Editing a nanobody against a Capnocytophaga RelE/ParE family toxin

The starting design is a 114-residue nanobody modelled on a mostly helical face of a RelE/ParE family toxin, from a type II toxin-antitoxin system of Capnocytophaga. All structures and outcomes here are computed predictions, unverified by experiment.

Target sequence: MRVNWVIEAKKKYYETLDYWDRHNGSFDYSFKIIQAVETLEDELVEAPYFLATYSEQMDLYRKYFLNKRFIIYYKVYEELGVIEIRDFRSCYQEPLF

Starting binder: QVQLVETGGGLVQPGGSLRLSCTASGFTKKIKYMTWYRQAPGKQRELVAVILKIFDGPNYTDSVRGRFTISRDNTKNMVYLQMNSLKPEDTAVYYCNVNTEISWGQGTQVTVSS

A model of the two together, with the target as the first chain:
């Protein structure tokens, strides 16, 4: 299994890192997000369905990470061996589900 | 087994420049980000700079913002730290790392002194 990010999800991830770097005047929190995303990607590769919430309506999985501060939405293409990250949100945004 | 080798340190005058290099080998996992840390005697290791491969360009620096630049060679597993306008407080052993690896190299000594 490998992880792919769609362009919109990459953009939201980048914008989140940039926001916290500028807001705090320090990169410390953005680095915690980077570390959490790296751990999350490793967990997805090992067990893509573990502790995930699924929406049949949207055909998407959801996982919270970093003390439930952030959310990723993803799809699993088992035949291709791909996990596709479709969206990246903070807990302060309206969730897809 | 991950192996990290830092080079390029040395003795330099205040206001000078140095370019550090890091070679990383022994990976079985995909590299997602690369970092530089530094540690002065009696202090904790502190983050200096981060570069993420997913964004293919942007890099992040912290306490040395505006003076140090992290970069990588797209054709090699190498990361660099360009250090400009060096100050005595930049004196430390500099370490690179990749992802959340807990293994460290020996580091490279940077000494900024008159």
């Amino acid at each position: 299994m490998r992880v792919n990010w769609v362009i919109e999800a990459k953009k939201k991830y980048y914008e989140t890192l940039d926001y916290w770097d500028r807001h705090n005047g320090s990169f410390d929190y953005s680095f915690k997000i980077i570390q959490a995303v790296e751990t999350l990607e490793d967990e997805l590769v090992e067990a893509p369905y573990f502790l995930a919430t699924y929406s049949e309506q949207m055909d998407l999985y959801r996982k919270y990470f970093l003390n439930k501060r952030f959310i990723i939405y993803y799809k699993v293409y088992e035949e291709l061996g791909v996990i596709e990250i479709r969206d990246f949100r903070s807990c302060y945004q309206e969730p897809l589900f | 087994q991950v192996q990290l080798v830092e080079t390029g340190g040395g003795l330099v005058q205040p206001g000078g420049s140095l370019r550090l290099s890091c070679t990383a080998s022994g990976f079985t996992k995909k590299i997602k980000y690369m970092t530089w840390y530094r540690q002065a005697p009696g202090k904790q290791r502190e983050l200096v700079a981060v570069i993420l491969k997913i964004f293919d360009g942007p890099n992040y620096t912290d306490s040395v913002r505006g003076r140090f630049t992290i970069s990588r060679d797209n054709t090699k597993n190498m990361v660099y730290l360009q250090m400009n306008s060096l100050k005595p407080e930049d004196t430390a052993v500099y370490y690179c790392n990749v992802n959340t690896e807990i293994s460290w190299g020996q580091g490279t000594q940077v000494t900024v002194s008159s």

Numbering is sequential along each chain, not by an antibody scheme. The binder's CDR2 lays L52, I54 and F55 across a largely hydrophobic patch formed by target W5, K10, Y13, Y14, L17 and I34. Binder Y33, T35, Y37, L47 and V50 gather around target F31, while binder K29, K32, N99 and T100 face an acidic stretch, target E38, E41 and D42. Each trial edits the best design so far, called the baseline.

Trial 1 makes L52W, replacing a leucine that rests against target Y13 and I34. Once it is introduced, the predicted interaction weakens sharply, and leucine stays. The variant has no reliable placement on the target, perhaps because the indole is too bulky for this space.

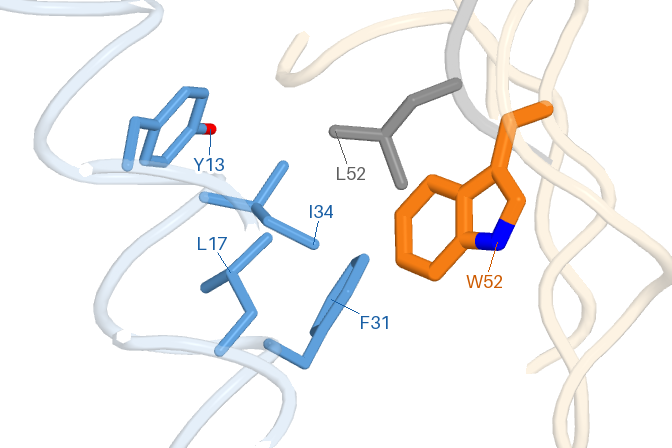
L52W beside target Y13, L17, F31 and I34, with the old side chain gray, the new one orange and target residues blue. In every panel, a dashed line is a polar contact in that particular model; the text goes by what most predictions agree on, which may be fewer bonds.

Trial 2 makes G57Y at a CDR2 glycine with no steady target contact. In silico, this should raise affinity, and it becomes the baseline. The tyrosine lies against target Y14, L17 and I34 and hydrogen-bonds to D21. Binder N59 now reaches target D21 and F27, while binder P58, Y60 and D62 lose packing. The ring probably helps by covering hydrophobic surface that glycine leaves bare.

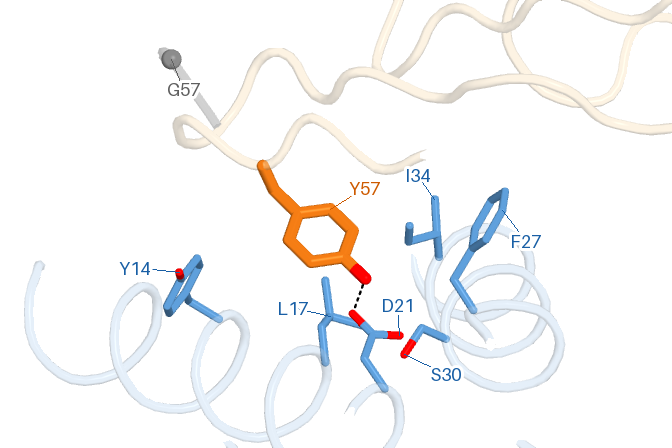
G57Y near target Y14, L17, D21 and I34, with the old binder laid onto the new pose.

Trial 3 combines I54V, Y57S, N59S and N99Q. I54 touches target W5, K10 and Y13, Y57 and N59 both bond to target D21, and N99 meets target E38. Binding is expected to fall far below the baseline, so the set is dropped. No dependable pose emerges. Shrinking several CDR2 side chains may remove too much packing, but no single edit can be blamed.

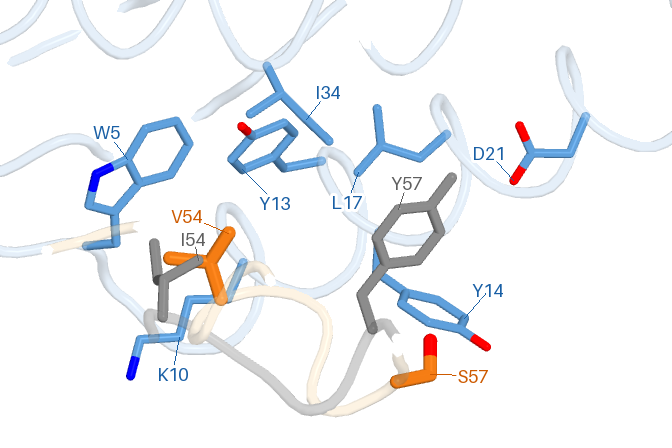
Y57S and I54V near target W5, Y13, Y14 and D21, with the variant laid onto the earlier pose.

Trial 4 makes I54P, at the isoleucine lying on target W5, K10 and Y13. Modelled binding is severely impaired, and the baseline stands. Proline only grazes target K10 and Y14, and binder F55 loses target Y13 and L17. Its short, constrained ring probably both reaches less far and distorts the loop.

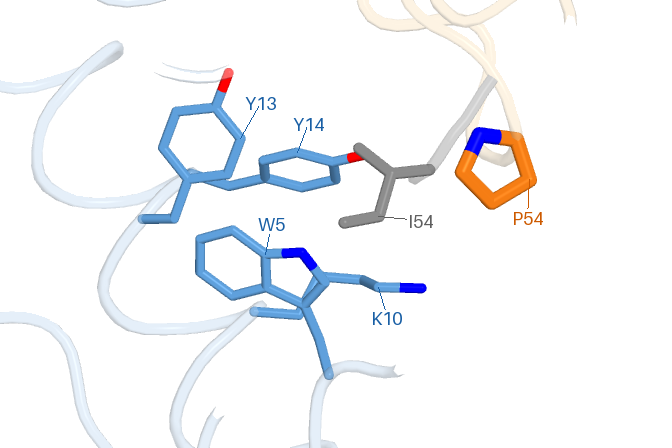
I54P beside target W5, K10, Y13 and Y14.

Trial 5 makes T100L in CDR3, where threonine touches target Q35 and hydrogen-bonds to E38. Swap it in and the predicted result is a weaker binder, so threonine stays. Leucine just brushes target Q35, and the likely cost is the hydroxyl that bonded to the carboxylate.

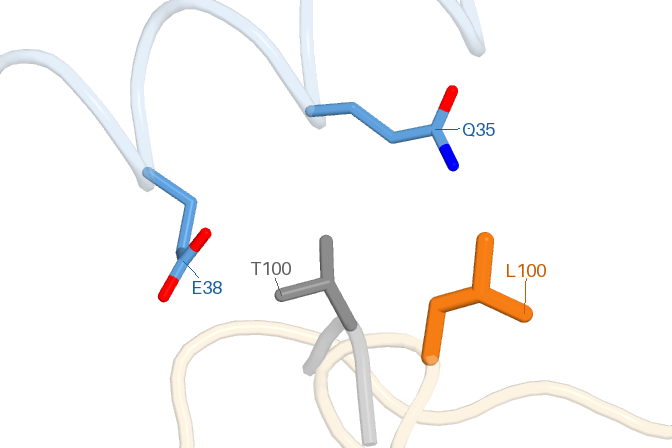
T100L beside target Q35 and E38.

Trial 6 makes F55R, replacing a ring that covers target Y13, Y14 and L17. With arginine introduced, the computed interaction weakens greatly, and the edit is dropped. The binder finds no convincing pose. A positive charge probably sits badly on this hydrophobic patch, close to target K10.

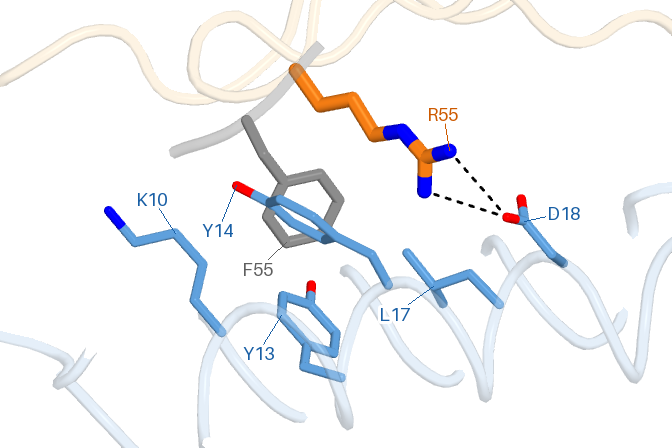
F55R beside target K10, Y13, Y14 and L17.

Trial 7 makes Y57L, exchanging the tyrosine that contacts target Y14, L17, I34 and D21. In silico, this should leave affinity about the same, and tyrosine stays. Leucine keeps only target Y14. This suggests that nonpolar bulk is enough here and that the tyrosine's hydrogen bond is dispensable.

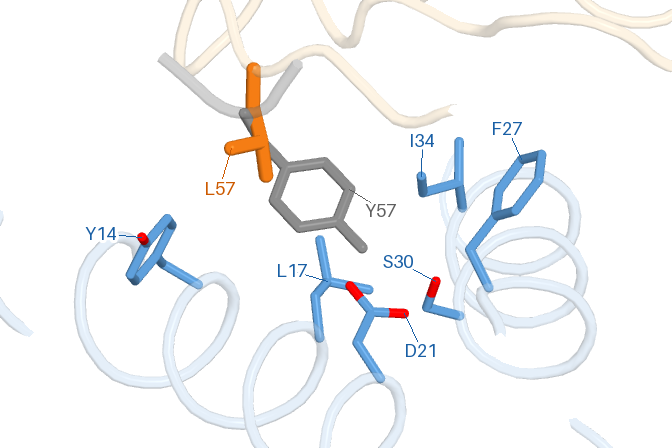
Y57L beside target Y14, L17, D21 and I34.

Trial 8 makes Y57E at the same tyrosine. Binding is expected to decrease steeply relative to the baseline, which is kept. Like leucine, glutamate touches only target Y14, so charge is the likelier difference: it brings a carboxylate near hydrophobic surface and the target's acidic D21.

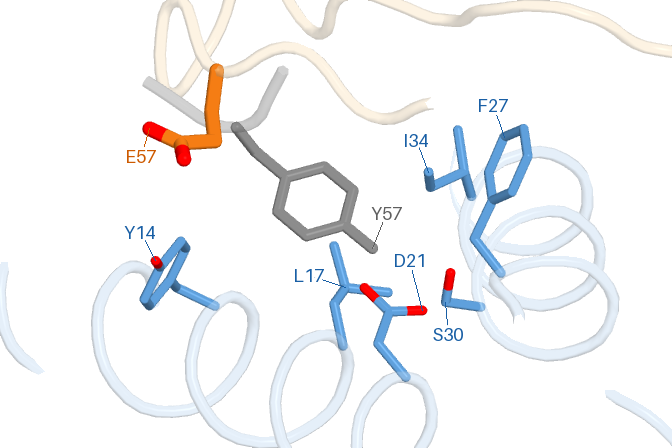
Y57E beside target Y14, L17, D21 and I34.

Trial 9 combines Y33H, I54D, Y57L and N59L. Y33 rests on target F31, I34 and E38, I54 on target W5, K10 and Y13, and Y57 and N59 bond to target D21. Predicted binding is badly impaired, and none is kept. H33 bonds to target E38 but loses I34, and D54 scarcely reaches target K10. L57 meets target Y14, and L59 target L17 and F27. Aspartate on the hydrophobic patch is a plausible cause, though it is not isolated.

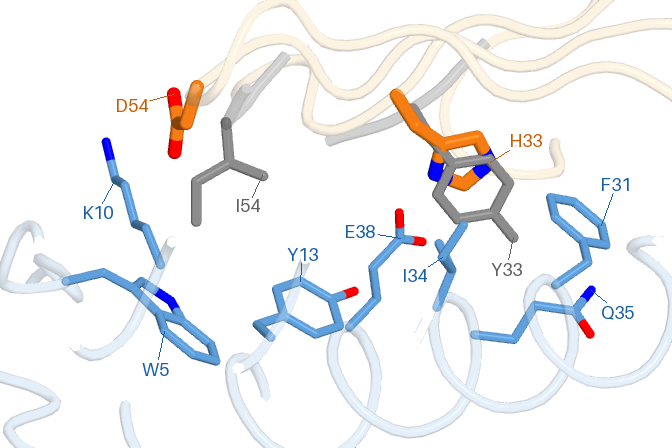
Y33H and I54D beside target W5, K10, Y13, F31 and E38.

Trial 10 makes I54F, again at the contact with target W5, K10 and Y13. Swap it in and the modelled binder ends up far weaker, so isoleucine stays. The ring makes no lasting contact, and binder F55 slips off target Y13 and L17. Hydrophobicity alone seems insufficient when the shape does not fit.

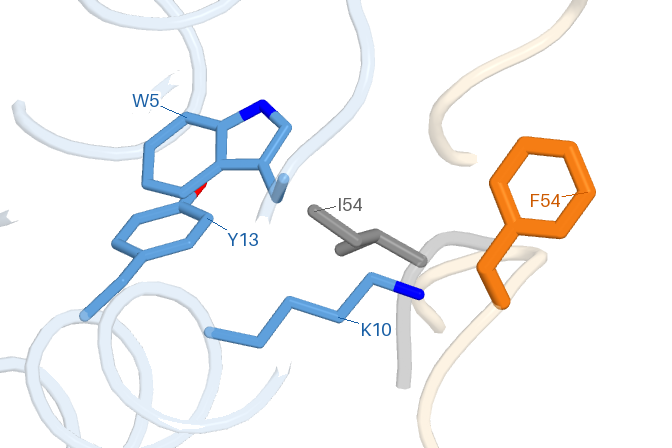
I54F beside target W5, K10 and Y13.

Trial 11 makes I54L at the same isoleucine. Once it is introduced, the predicted interaction persists essentially unaltered, and the baseline is unchanged. Leucine retains target W5, K10 and Y13, suggesting that aliphatic character and size matter more than branching.

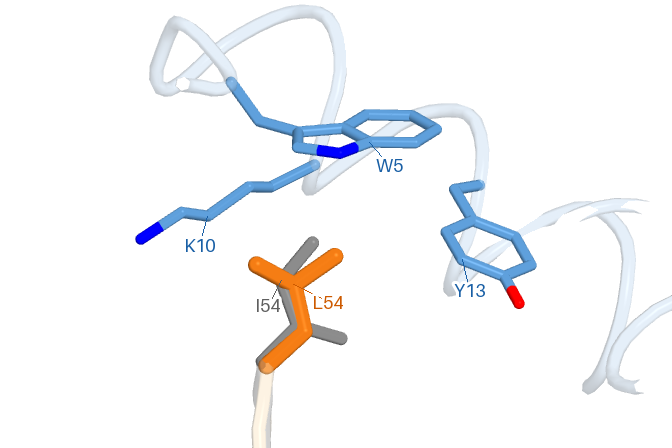
I54L beside target W5, K10 and Y13.

Trial 12 makes K32Y in CDR1, where lysine lies along target E38 and E41 and forms a salt bridge with D42. In silico, this should raise affinity, and it joins the baseline. Tyrosine lies against the same residues and hydrogen-bonds to target D42. Binder K30 gains a salt bridge to target E41, and binder Y33 a hydrogen bond to target E38. A ring with a polar tip may cover this helix better than a flexible lysine.

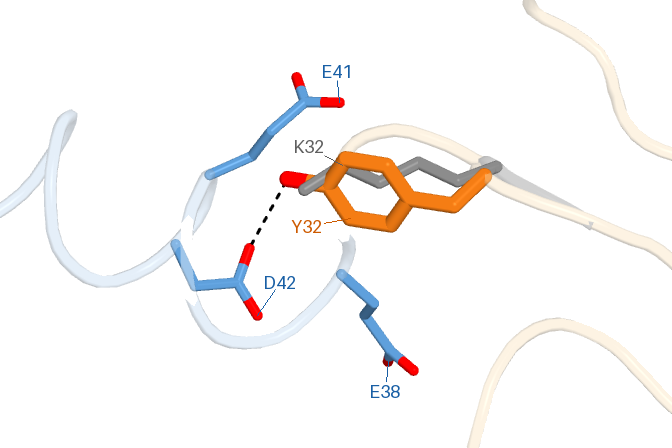
K32Y beside target E38, E41 and D42.

Trial 13 makes N99G, removing a side chain that leans on target E38. Binding is expected to stay about level with the baseline, which keeps asparagine. Glycine hardly reaches that glutamate, so the contact probably contributes little.

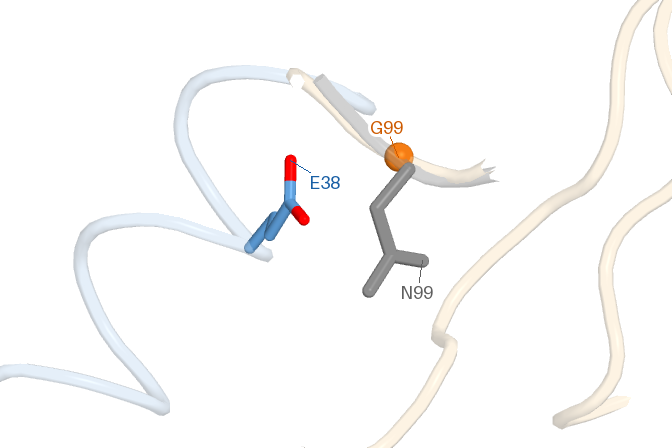
N99G beside target E38.

Trial 14 combines L52V, I54V, F55I and T100S. The CDR2 residues cover the patch around target Y13, and T100 bonds to target E38. Predicted binding is improved, and all four edits are carried forward. V52 keeps target Y13 and I34, V54 keeps target W5 and Y13, and I55 keeps target K10, Y13 and Y14. S100 preserves the hydrogen bonds, and binder Y57 gains one to the backbone of target L17. Smaller side chains may let the loop settle closer, but the credit belongs to the set.

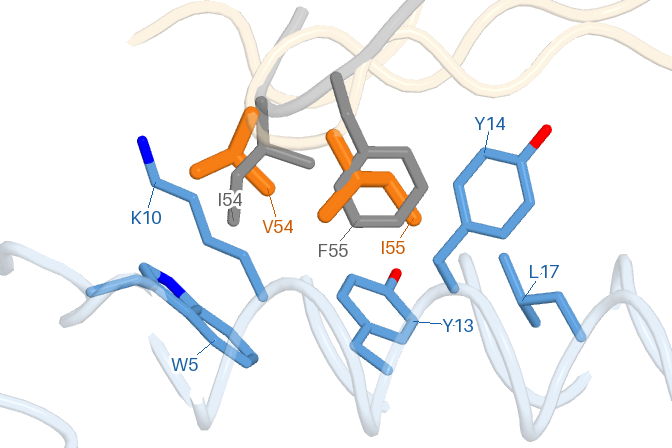
F55I and I54V beside target W5, K10, Y13 and Y14.

Trial 15 combines T35L, V50P, I55V and N59G. T35 and V50 touch target F31, I55 touches target K10, Y13 and Y14, and N59 meets target D21 and F27. Swap these in and the binder is predicted to be much weaker, so all are dropped. With no trustworthy pose, contacts cannot explain the result, though proline may disturb the strand leading into CDR2.

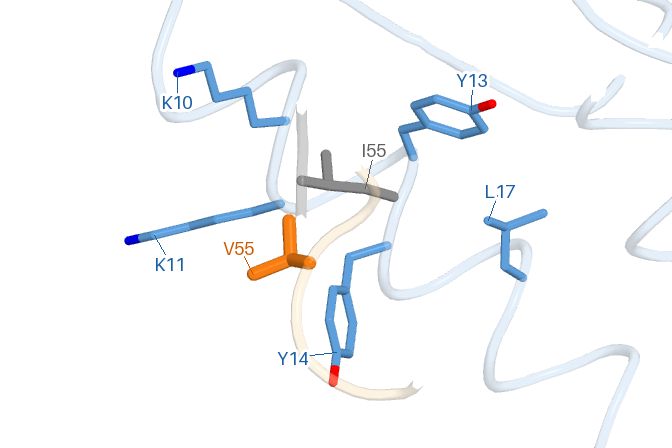
I55V near target K10, Y13 and Y14, with the variant laid onto the earlier pose.

Trial 16 combines K29A, Y32L, Y33F and V52I. K29 and Y32 engage target D42, Y33 bonds to target E38, and V52 touches target Y13 and I34. Once these are introduced, the modelled interaction weakens drastically, and the baseline holds. The placement is uncertain. Removing several polar partners of the acidic stretch at once may be responsible.

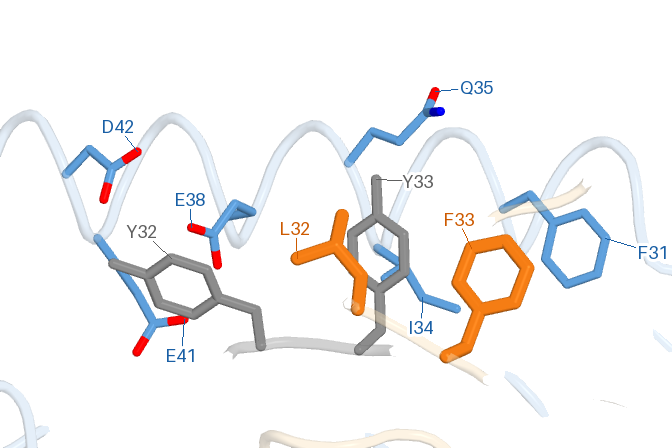
Y32L and Y33F beside target F31, E38, E41 and D42.

Trial 17 makes D56G at an aspartate that only skims target Y14. In silico, this should lower affinity, and aspartate stays. Glycine has no stable contact, and so small a change in contacts hardly explains the loss. The loop may simply become too flexible.

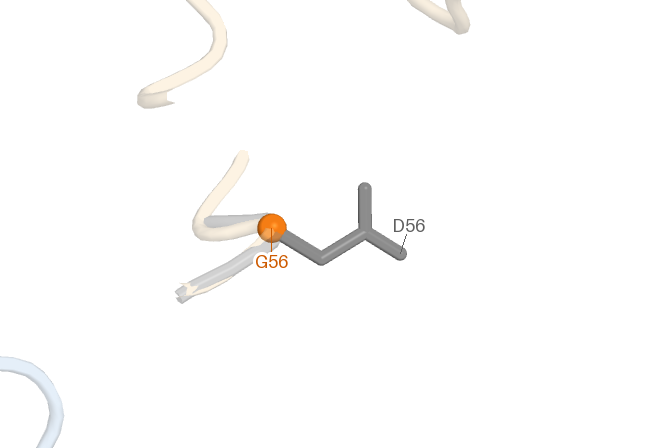
D56G, with no target residue close enough to be drawn.

Trial 18 combines Y33F, K53I, P58T and N99G. Y33 lies on target F31 and I34 and bonds to E38, which binder N99 also touches. K53 and P58 have no steady contacts. Binding is expected to increase, and the set becomes the baseline. F33 loses the hydrogen bond but keeps its packing and adds target Q35. I53 and T58 stay out of steady contact, G99 grazes target E38, and binder Y57 trades target D18 and its bond to L17 for packing on I34. N99G alone was about neutral earlier, but the source of the gain is unresolved.

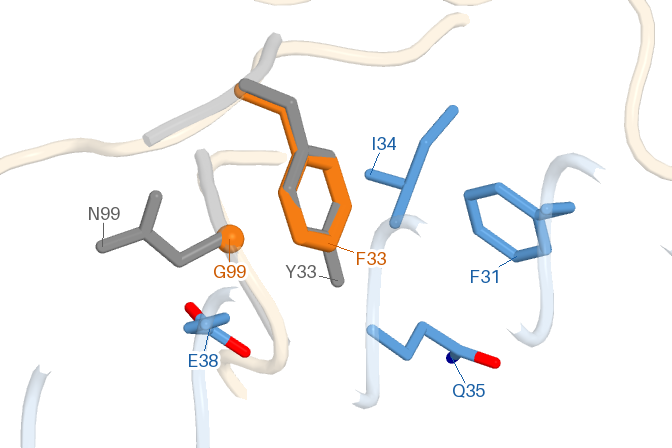
Y33F and N99G beside target F31, I34, Q35 and E38.

Trial 19 combines K29Y, F33N, V52F and S100H. K29 pairs with target E38 and D42, F33 and V52 share target I34, and S100 bonds to target E38. Computed binding is heavily impaired, and the set is dropped. No credible pose remains. A ring at binder position 52 may crowd the site, as suspected for tryptophan, though the other edits could matter as much.

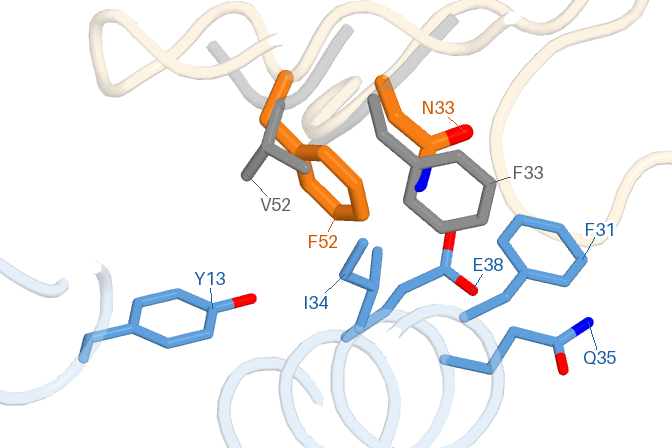
V52F and F33N near target Y13, F31, I34 and E38, with the variant laid onto the earlier pose.

The best design comes from trial 18 and is predicted to bind far better than the start. It carries K32Y, Y33F, L52V, K53I, I54V, F55I, G57Y, P58T, N99G and T100S.

Final binder: QVQLVETGGGLVQPGGSLRLSCTASGFTKKIYFMTWYRQAPGKQRELVAVIVIVIDYTNYTDSVRGRFTISRDNTKNMVYLQMNSLKPEDTAVYYCNVGSEISWGQGTQVTVSS

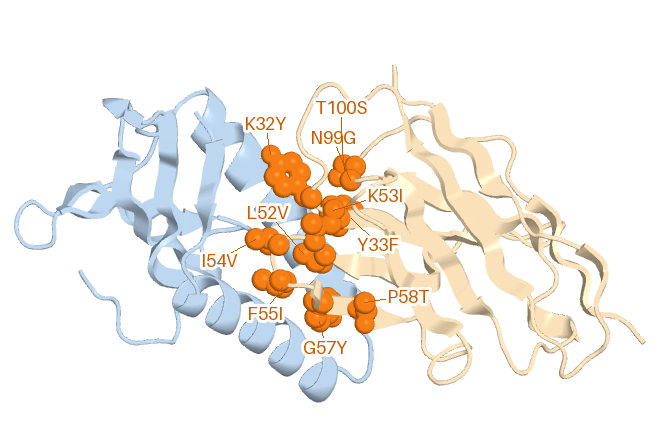
The final complex, with the target pale blue, the binder pale orange and side chains that differ from the start as orange spheres.

The predictions favor a compact, nonpolar CDR2 against target W5, Y13, Y14 and I34. That means leucine or valine at binder position 52, isoleucine, leucine or valine at 54, phenylalanine or isoleucine at 55, and tyrosine or leucine at 57. The favored designs also keep an aromatic ring at binder 33 over target F31. Along target E38, E41 and D42, they place tyrosine at binder 32, lysines at 29 and 30, and a small hydroxyl side chain at 100. Some of these choices appear only in combination, and the lysines are never tested alone. On the binder, the predictions argue against large rings at 52 or 54, proline at 54, arginine at 55, glycine at 56, glutamate at 57 and leucine at 100.